A phenylalanine at the start of a short helix, with a second one in the loop just before it, gives this site a distinctive greasy patch. The target is acyl-CoA-binding protein, a small helical carrier of acyl-CoA esters, and the binder is a nanobody. All structures and binding effects here are predicted, not measured.

Target: MSDQSAFERARAESQSLPSKPDNMTLLKLYSLYKQGSEGDVTAERPGGFDFVGAAKYDAWAALKGKPQAEAQGEYVALVEQLKGG

Starting nanobody: QVQLVETGGGSVQAGDSLTLSCAASERLSSFLALGWYRQVPGKEREPVAALSVINGRTNYADSVEGRFTISRDNAKNTMYLRMSSLKPEDTAVYYCAAIELGPAFTPTVYWGQGTQVTVSS

Modelled complex:
Amino acid sequence: MSDQSAFERARAESQSLPSKPDNMTLLKLYSLYKQGSEGDVTAERPGGFDFVGAAKYDAWAALKGKPQAEAQGEYVALVEQLKGG
Amino acid sequence: QVQLVETGGGSVQAGDSLTLSCAASERLSSFLALGWYRQVPGKEREPVAALSVINGRTNYADSVEGRFTISRDNAKNTMYLRMSSLKPEDTAVYYCAAIELGPAFTPTVYWGQGTQVTVSS
């Protein structure tokens, strides 16, 4: 089980990284955060002109089945990597 | 600061073609999506065309599908809207937009200043 305090700290730190991560890294951060906090996606995929919402949905949906604790650990590790950046 | 500058607007006759350009101050690959919107006075700004930077997919408003094409040139940091078979109802101010995902996972939309397109019958 991942450390909930570390997960919460990583979330706060991800909002103040020394440089903006590229699009794929931001989507990876998003997906791991959502999987770690809520588990598998259950919402409907956005359509129309909401390309950003669709990209976020697709990244989260790709993690279906990943245990929340594992996603939390991967999220923390990724944020720590980006802080060293 | 992200800056977007539209050019290419003007007055044309119905049936004519016109290409709008939008130069960005940053690489286009730094955004998740690119788009063109338009606004007629007294109406809400509406989407016209959009392009996903991630997978290249496009979408168009029903009123322009088959007539308008969004494209980009990454080397020039420029996106385009090629408009053909123009109609008087296409008269509007056209805005380019670029959308990024912020660290809080919410979209940030950057807008150009707009360029007028006027189509006379």

Numbering is sequential along each chain and follows no antibody scheme. Residues belong to the nanobody unless marked as the target's. The two phenylalanines, target F51 and F49, face CDR2. CDR1 lies by target N23, and CDR3 reaches target R11, K20 and Y30. Each variant is built on and compared with the reference, the best design so far.

## S29I

S29 in CDR1 has a backbone hydrogen bond with target N23. With isoleucine here, predicted affinity is unchanged. I29 only grazes that asparagine, so the bond seems dispensable.

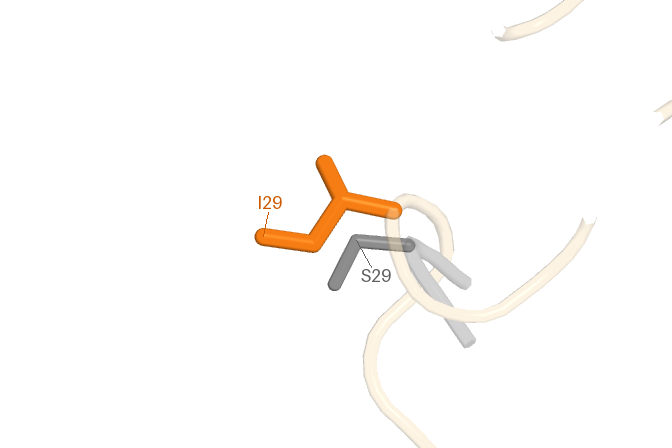
S29I, with no target residue near enough to draw; close-ups show old side chains in gray, new ones in orange and target residues in blue. The close-ups each come from a single predicted structure, whose polar contacts are dashed; the text goes by what most predictions agree on, which may be fewer bonds.

## P103T and A104F

In CDR3, P103 brushes target R11, S14 and L26, and A104 brushes target R11. Changing both leaves predicted affinity level. T103 makes only glancing contacts, while F104 rests against target Q15, a polar partner that probably offers a phenyl ring little.

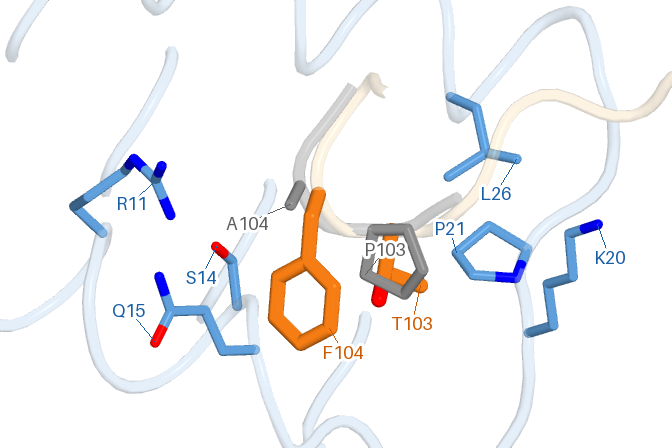
P103T and A104F with target R11, S14, Q15, K20, P21 and L26.

## A104S

Now A104, with its light touch on target R11, changes alone. Predicted affinity is higher, and this becomes the reference. Both S104 and P103 gain backbone hydrogen bonds with that arginine. A small polar residue may help the loop settle against it.

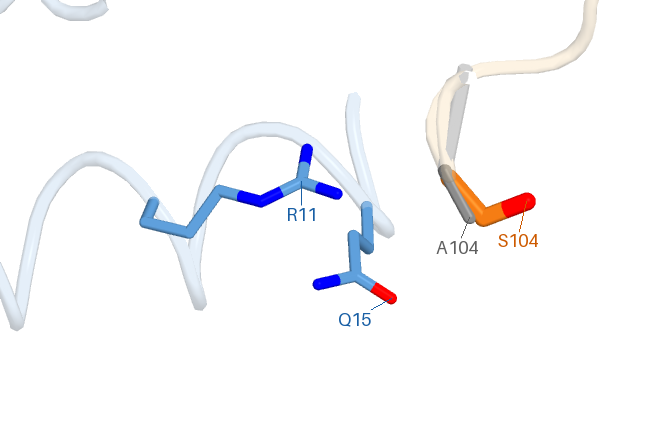
A104S with target R11 and Q15.

## F105Y

F105 in CDR3 nestles against target R11, L29, Y30 and Y33, with a backbone hydrogen bond to target K56. Adding a hydroxyl lowers predicted affinity. Y105 keeps the bond and target Y30 but trades its other partners for target L26, and P103 loses its bond to target R11. The largely hydrophobic pocket probably accommodates the hydroxyl poorly.

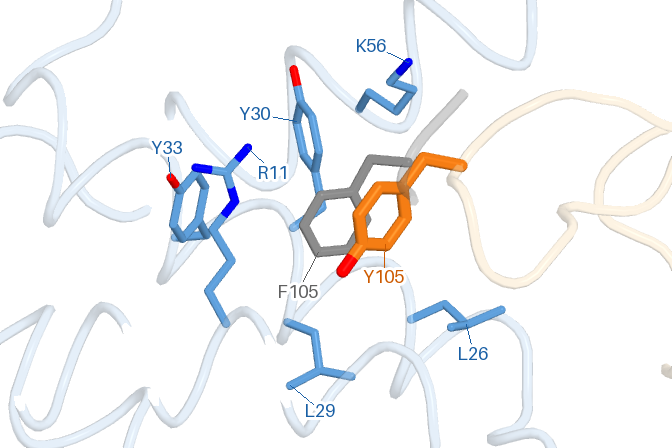
F105Y with target R11, L26, L29, Y30, Y33 and K56.

## A50P

A50, at the base of CDR2, lies against target F49 and F51. Proline makes no real difference to predicted affinity. It touches both rings too, apparently supplying equivalent nonpolar contact.

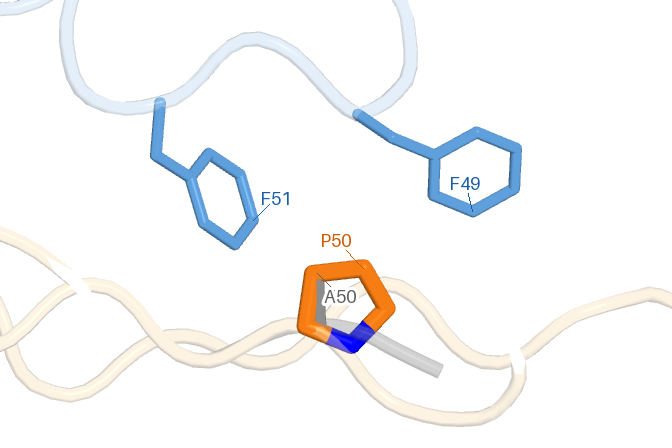
A50P with target F49 and F51.

## E100H

E100 in CDR3 forms a salt bridge with target K20. Predicted affinity is lower with histidine. H100 hardly reaches the lysine, and neighboring L101 shifts from target K56 to target L27. The lost charge pair may contribute, but so may a ring that sits awkwardly in this loop.

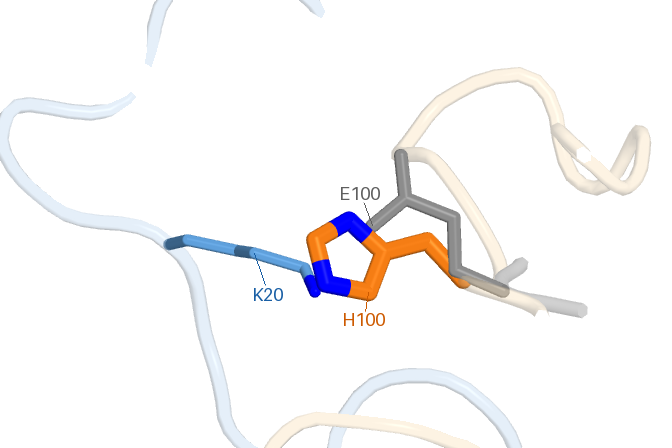
E100H with target K20.

## S29T

S29, backbone-bonded to target N23, becomes threonine. Predicted affinity holds steady. The bond disappears, as does the contact of I54 with target M24, suggesting that neither matters much.

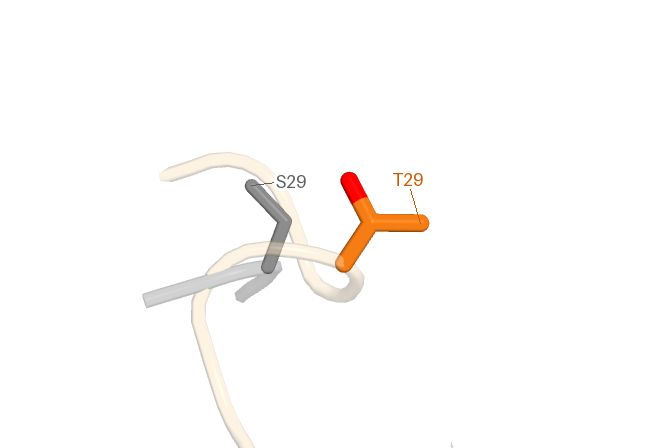
S29T, with no target residue near enough to draw.

## S52Y and T58D

In CDR2, S52 sits against target F51, which T58 only skims. The double change gives much lower predicted affinity. Y52 touches target F51 and A54 and hydrogen bonds to the backbone of target G48, while D58 has no lasting contact. The nanobody shifts, costing F31 and L32 their hold on target N23, and N59 its contact with target F51. Crowding by tyrosine is plausible, though the two changes are not separated.

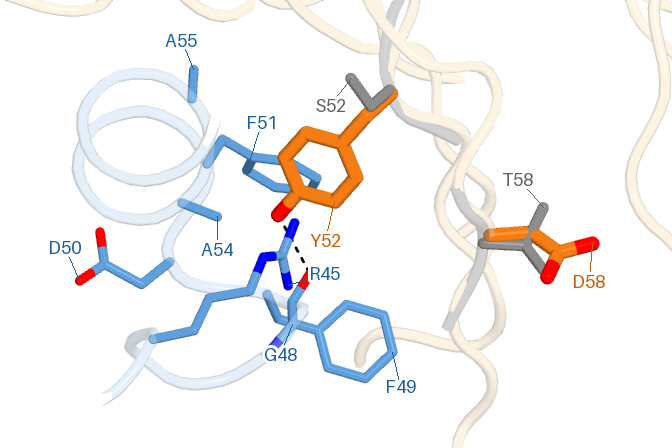
S52Y and T58D, with the old binder laid onto the new pose, near target R45, G48, F49, D50, F51, A54 and A55.

## A50L and S52I

A50 touches both target phenylalanines, and S52 touches target F51. Enlarging the two brings predicted affinity down. L50 keeps both partners and I52 adds target A54, but the nanobody again shifts and loses the same F31, L32 and N59 contacts. Both displaced variants have a larger residue at 52, which hints at limited room there.

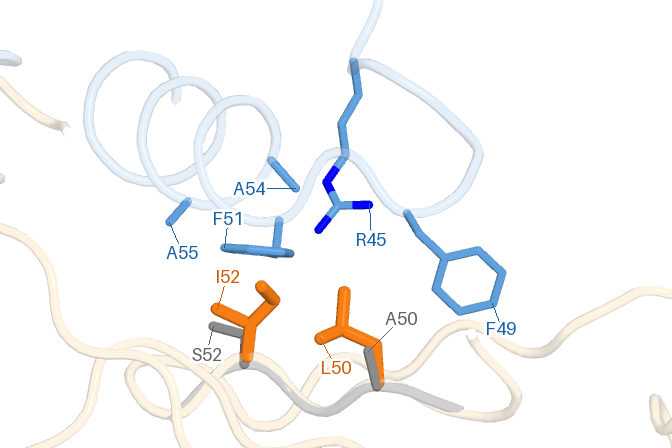
A50L and S52I, with the old binder laid onto the new pose, near target R45, F49, F51, A54 and A55.

## S29K and A50L

These changes replace S29, bonded to target N23, and A50, on the phenylalanine pair. Predicted affinity is about the same. K29 scarcely meets the target, L50 contacts both rings, and some CDR3 contacts rearrange. Since leucine is tolerated here, the previous loss more likely comes from S52I or from the combination.

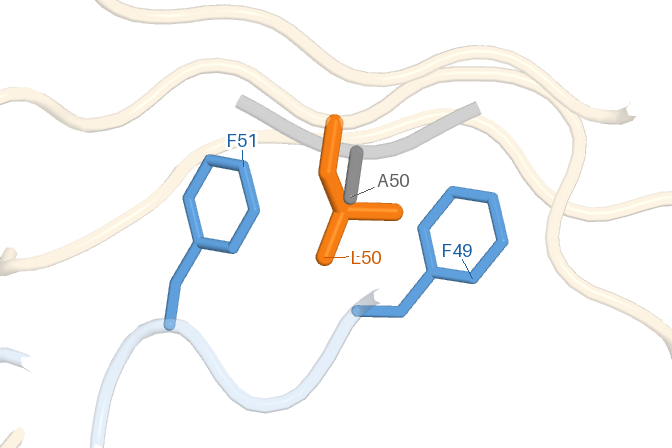
A50L with target F49 and F51.

## P103S

In the reference, P103 has a backbone hydrogen bond with target R11 and leans on target Q15. Serine leaves predicted affinity where it was. S103 keeps only the bond, so the proline ring appears unnecessary.

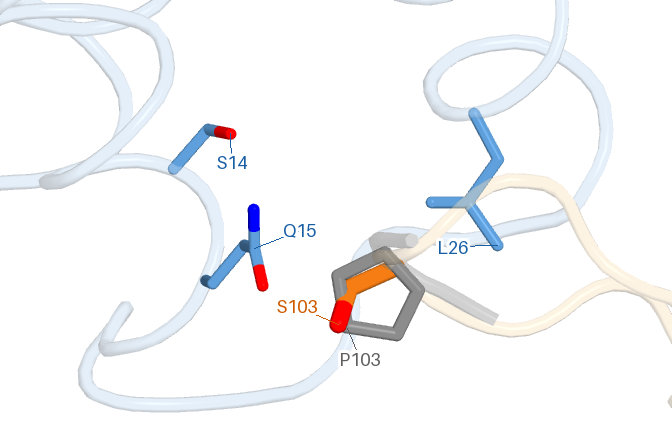
P103S with target S14, Q15 and L26.

## A33S

A33 in CDR1 makes only faint contact with target F51 and V52 in the reference. The serine variant has higher predicted affinity and takes over as the reference. S33 is just as loosely engaged, but R57 now meets target F51 and P107 meets target V52. The benefit may be indirect, through how the loops sit.

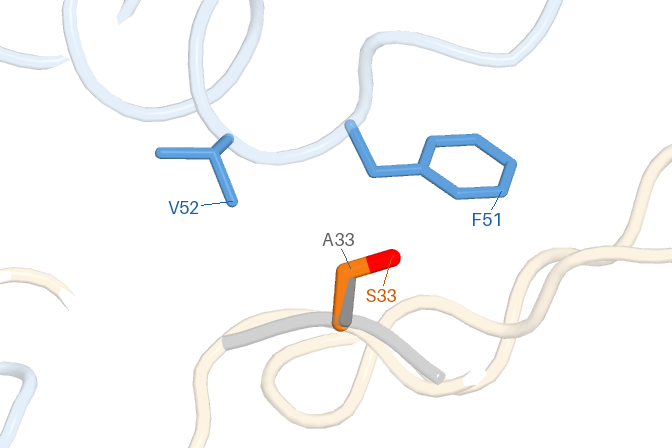
A33S with target F51 and V52.

## S33M and I54Q

S33 skims target F51 and V52, while I54 in CDR2 skims target M24, L27 and A55. Predicted affinity is far lower with both changed. M33 presses on target F51 and Q54 on target M24, but L32 loses target L27 and R57 loses target F51. Methionine may crowd the ring, or glutamine may be too polar for its nonpolar surroundings.

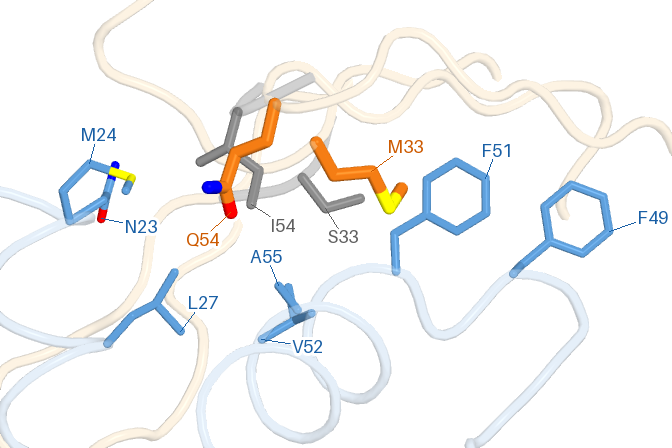
S33M and I54Q with target N23, M24, L27, F49, F51, V52 and A55.

## R57A

R57 in CDR2 lies on target F51, close to the like charge of target R45. Trimming it to alanine has no clear effect on predicted affinity. A57 still touches the ring, and any relief from repulsion seems small or offset.

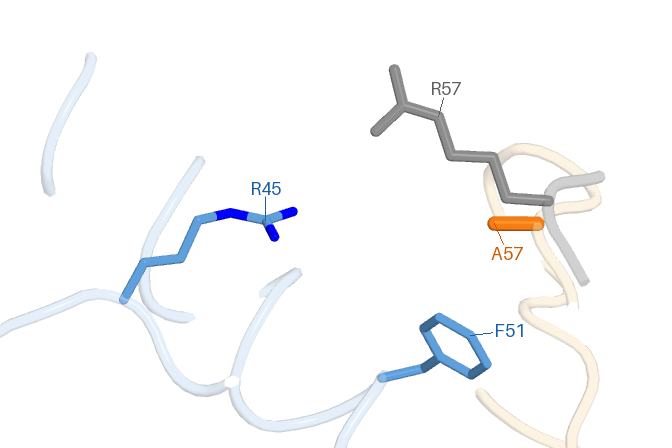
R57A with target R45 and F51.

## I54V and E100Q

I54 lightly touches target M24, L27 and A55, and E100 pairs with target K20. Changing both gives similar predicted affinity. V54 stays in loose contact, and Q100 gives up the salt bridge. Unless valine compensates, the charge is not essential, and the earlier loss probably reflects histidine itself.

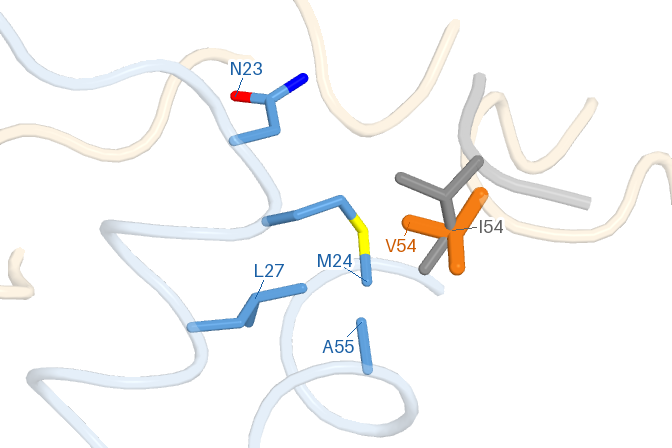
I54V with target N23, M24, L27 and A55.

## A50V

In this reference A50 rests on target F51. With valine, predicted affinity again stays put. V50 reaches target F49 as well, but extra nonpolar surface here seems to add little.

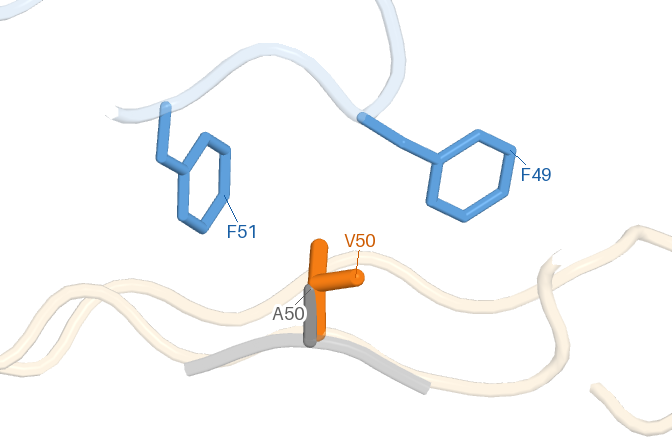
A50V with target F49 and F51.

## S104Y

S104 has a backbone hydrogen bond with target R11. Tyrosine results in lower predicted affinity. Y104 lies against target Q15, and both 103 and 104 lose their bonds to the arginine. Like phenylalanine earlier, the ring seems to favor a loop position without those bonds.

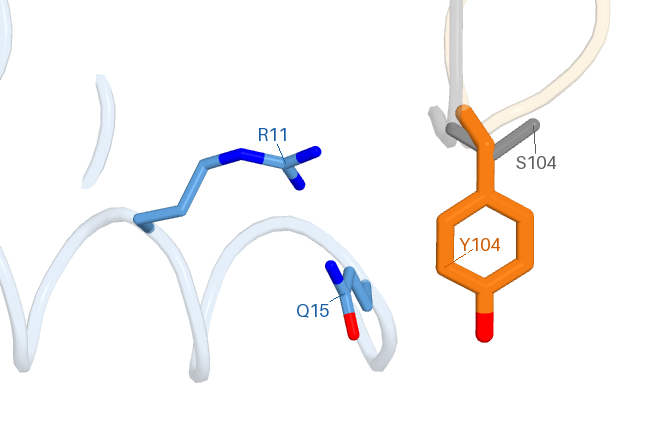
S104Y with target R11 and Q15.

## L32M and G102L

L32 in CDR1 sits among target N23, L27 and V52, while G102 in CDR3 just brushes target L26. Together the changes raise predicted affinity, making this the reference. M32 keeps the same partners and L102 remains a marginal contact, but I54 now packs against target N23 and L27, and E100 against target K20. A subtle reseating may be responsible, and neither change can be credited alone.

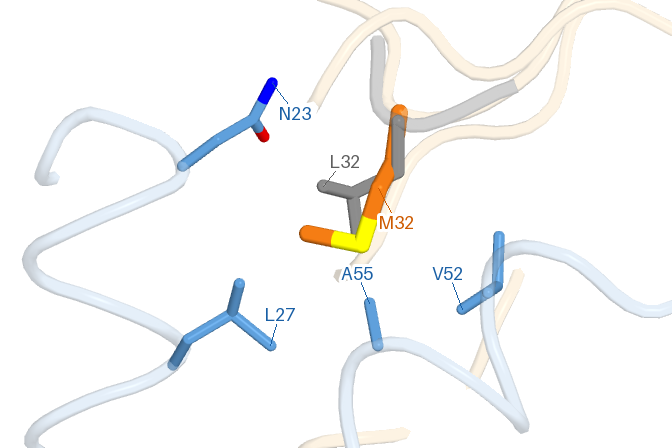
L32M with target N23, L27, V52 and A55.

## What the predictions favor

The best design carries L32M, A33S, G102L and A104S. Its predicted affinity is far higher than that of the starting nanobody, and its interface is modelled with confidence.

Final nanobody: QVQLVETGGGSVQAGDSLTLSCAASERLSSFMSLGWYRQVPGKEREPVAALSVINGRTNYADSVEGRFTISRDNAKNTMYLRMSSLKPEDTAVYYCAAIELLPSFTPTVYWGQGTQVTVSS

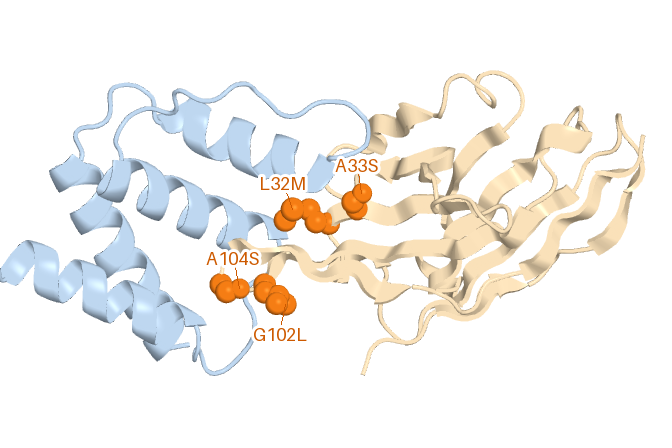
The final complex, with the target in pale blue, the binder in pale orange and side chains that differ from the start as orange spheres.

On the CDR3 side, the predictions favor phenylalanine at 105 against target R11, L29, Y30 and Y33, and serine at 104, where the backbone can bond with target R11. Tyrosine is best avoided at both. Glutamate at 100 suits target K20; glutamine appears acceptable, while histidine is disfavored.

Around target F49 and F51, they favor small serines at 33 and 52, alongside the unvaried P47 and N59. Bulk at 33 or 52 looks risky, although it appears only in double changes. Position 50 accepts several nonpolar residues.

Near target N23, M24 and L27, they favor nonpolar side chains at 32 and 54, with M32 accompanied by L102 in CDR3. Positions 29, 57 and 103 tolerate the changes tried. Added bulk that creates a new contact but disturbs the neighboring ones is generally a poor trade in these predictions.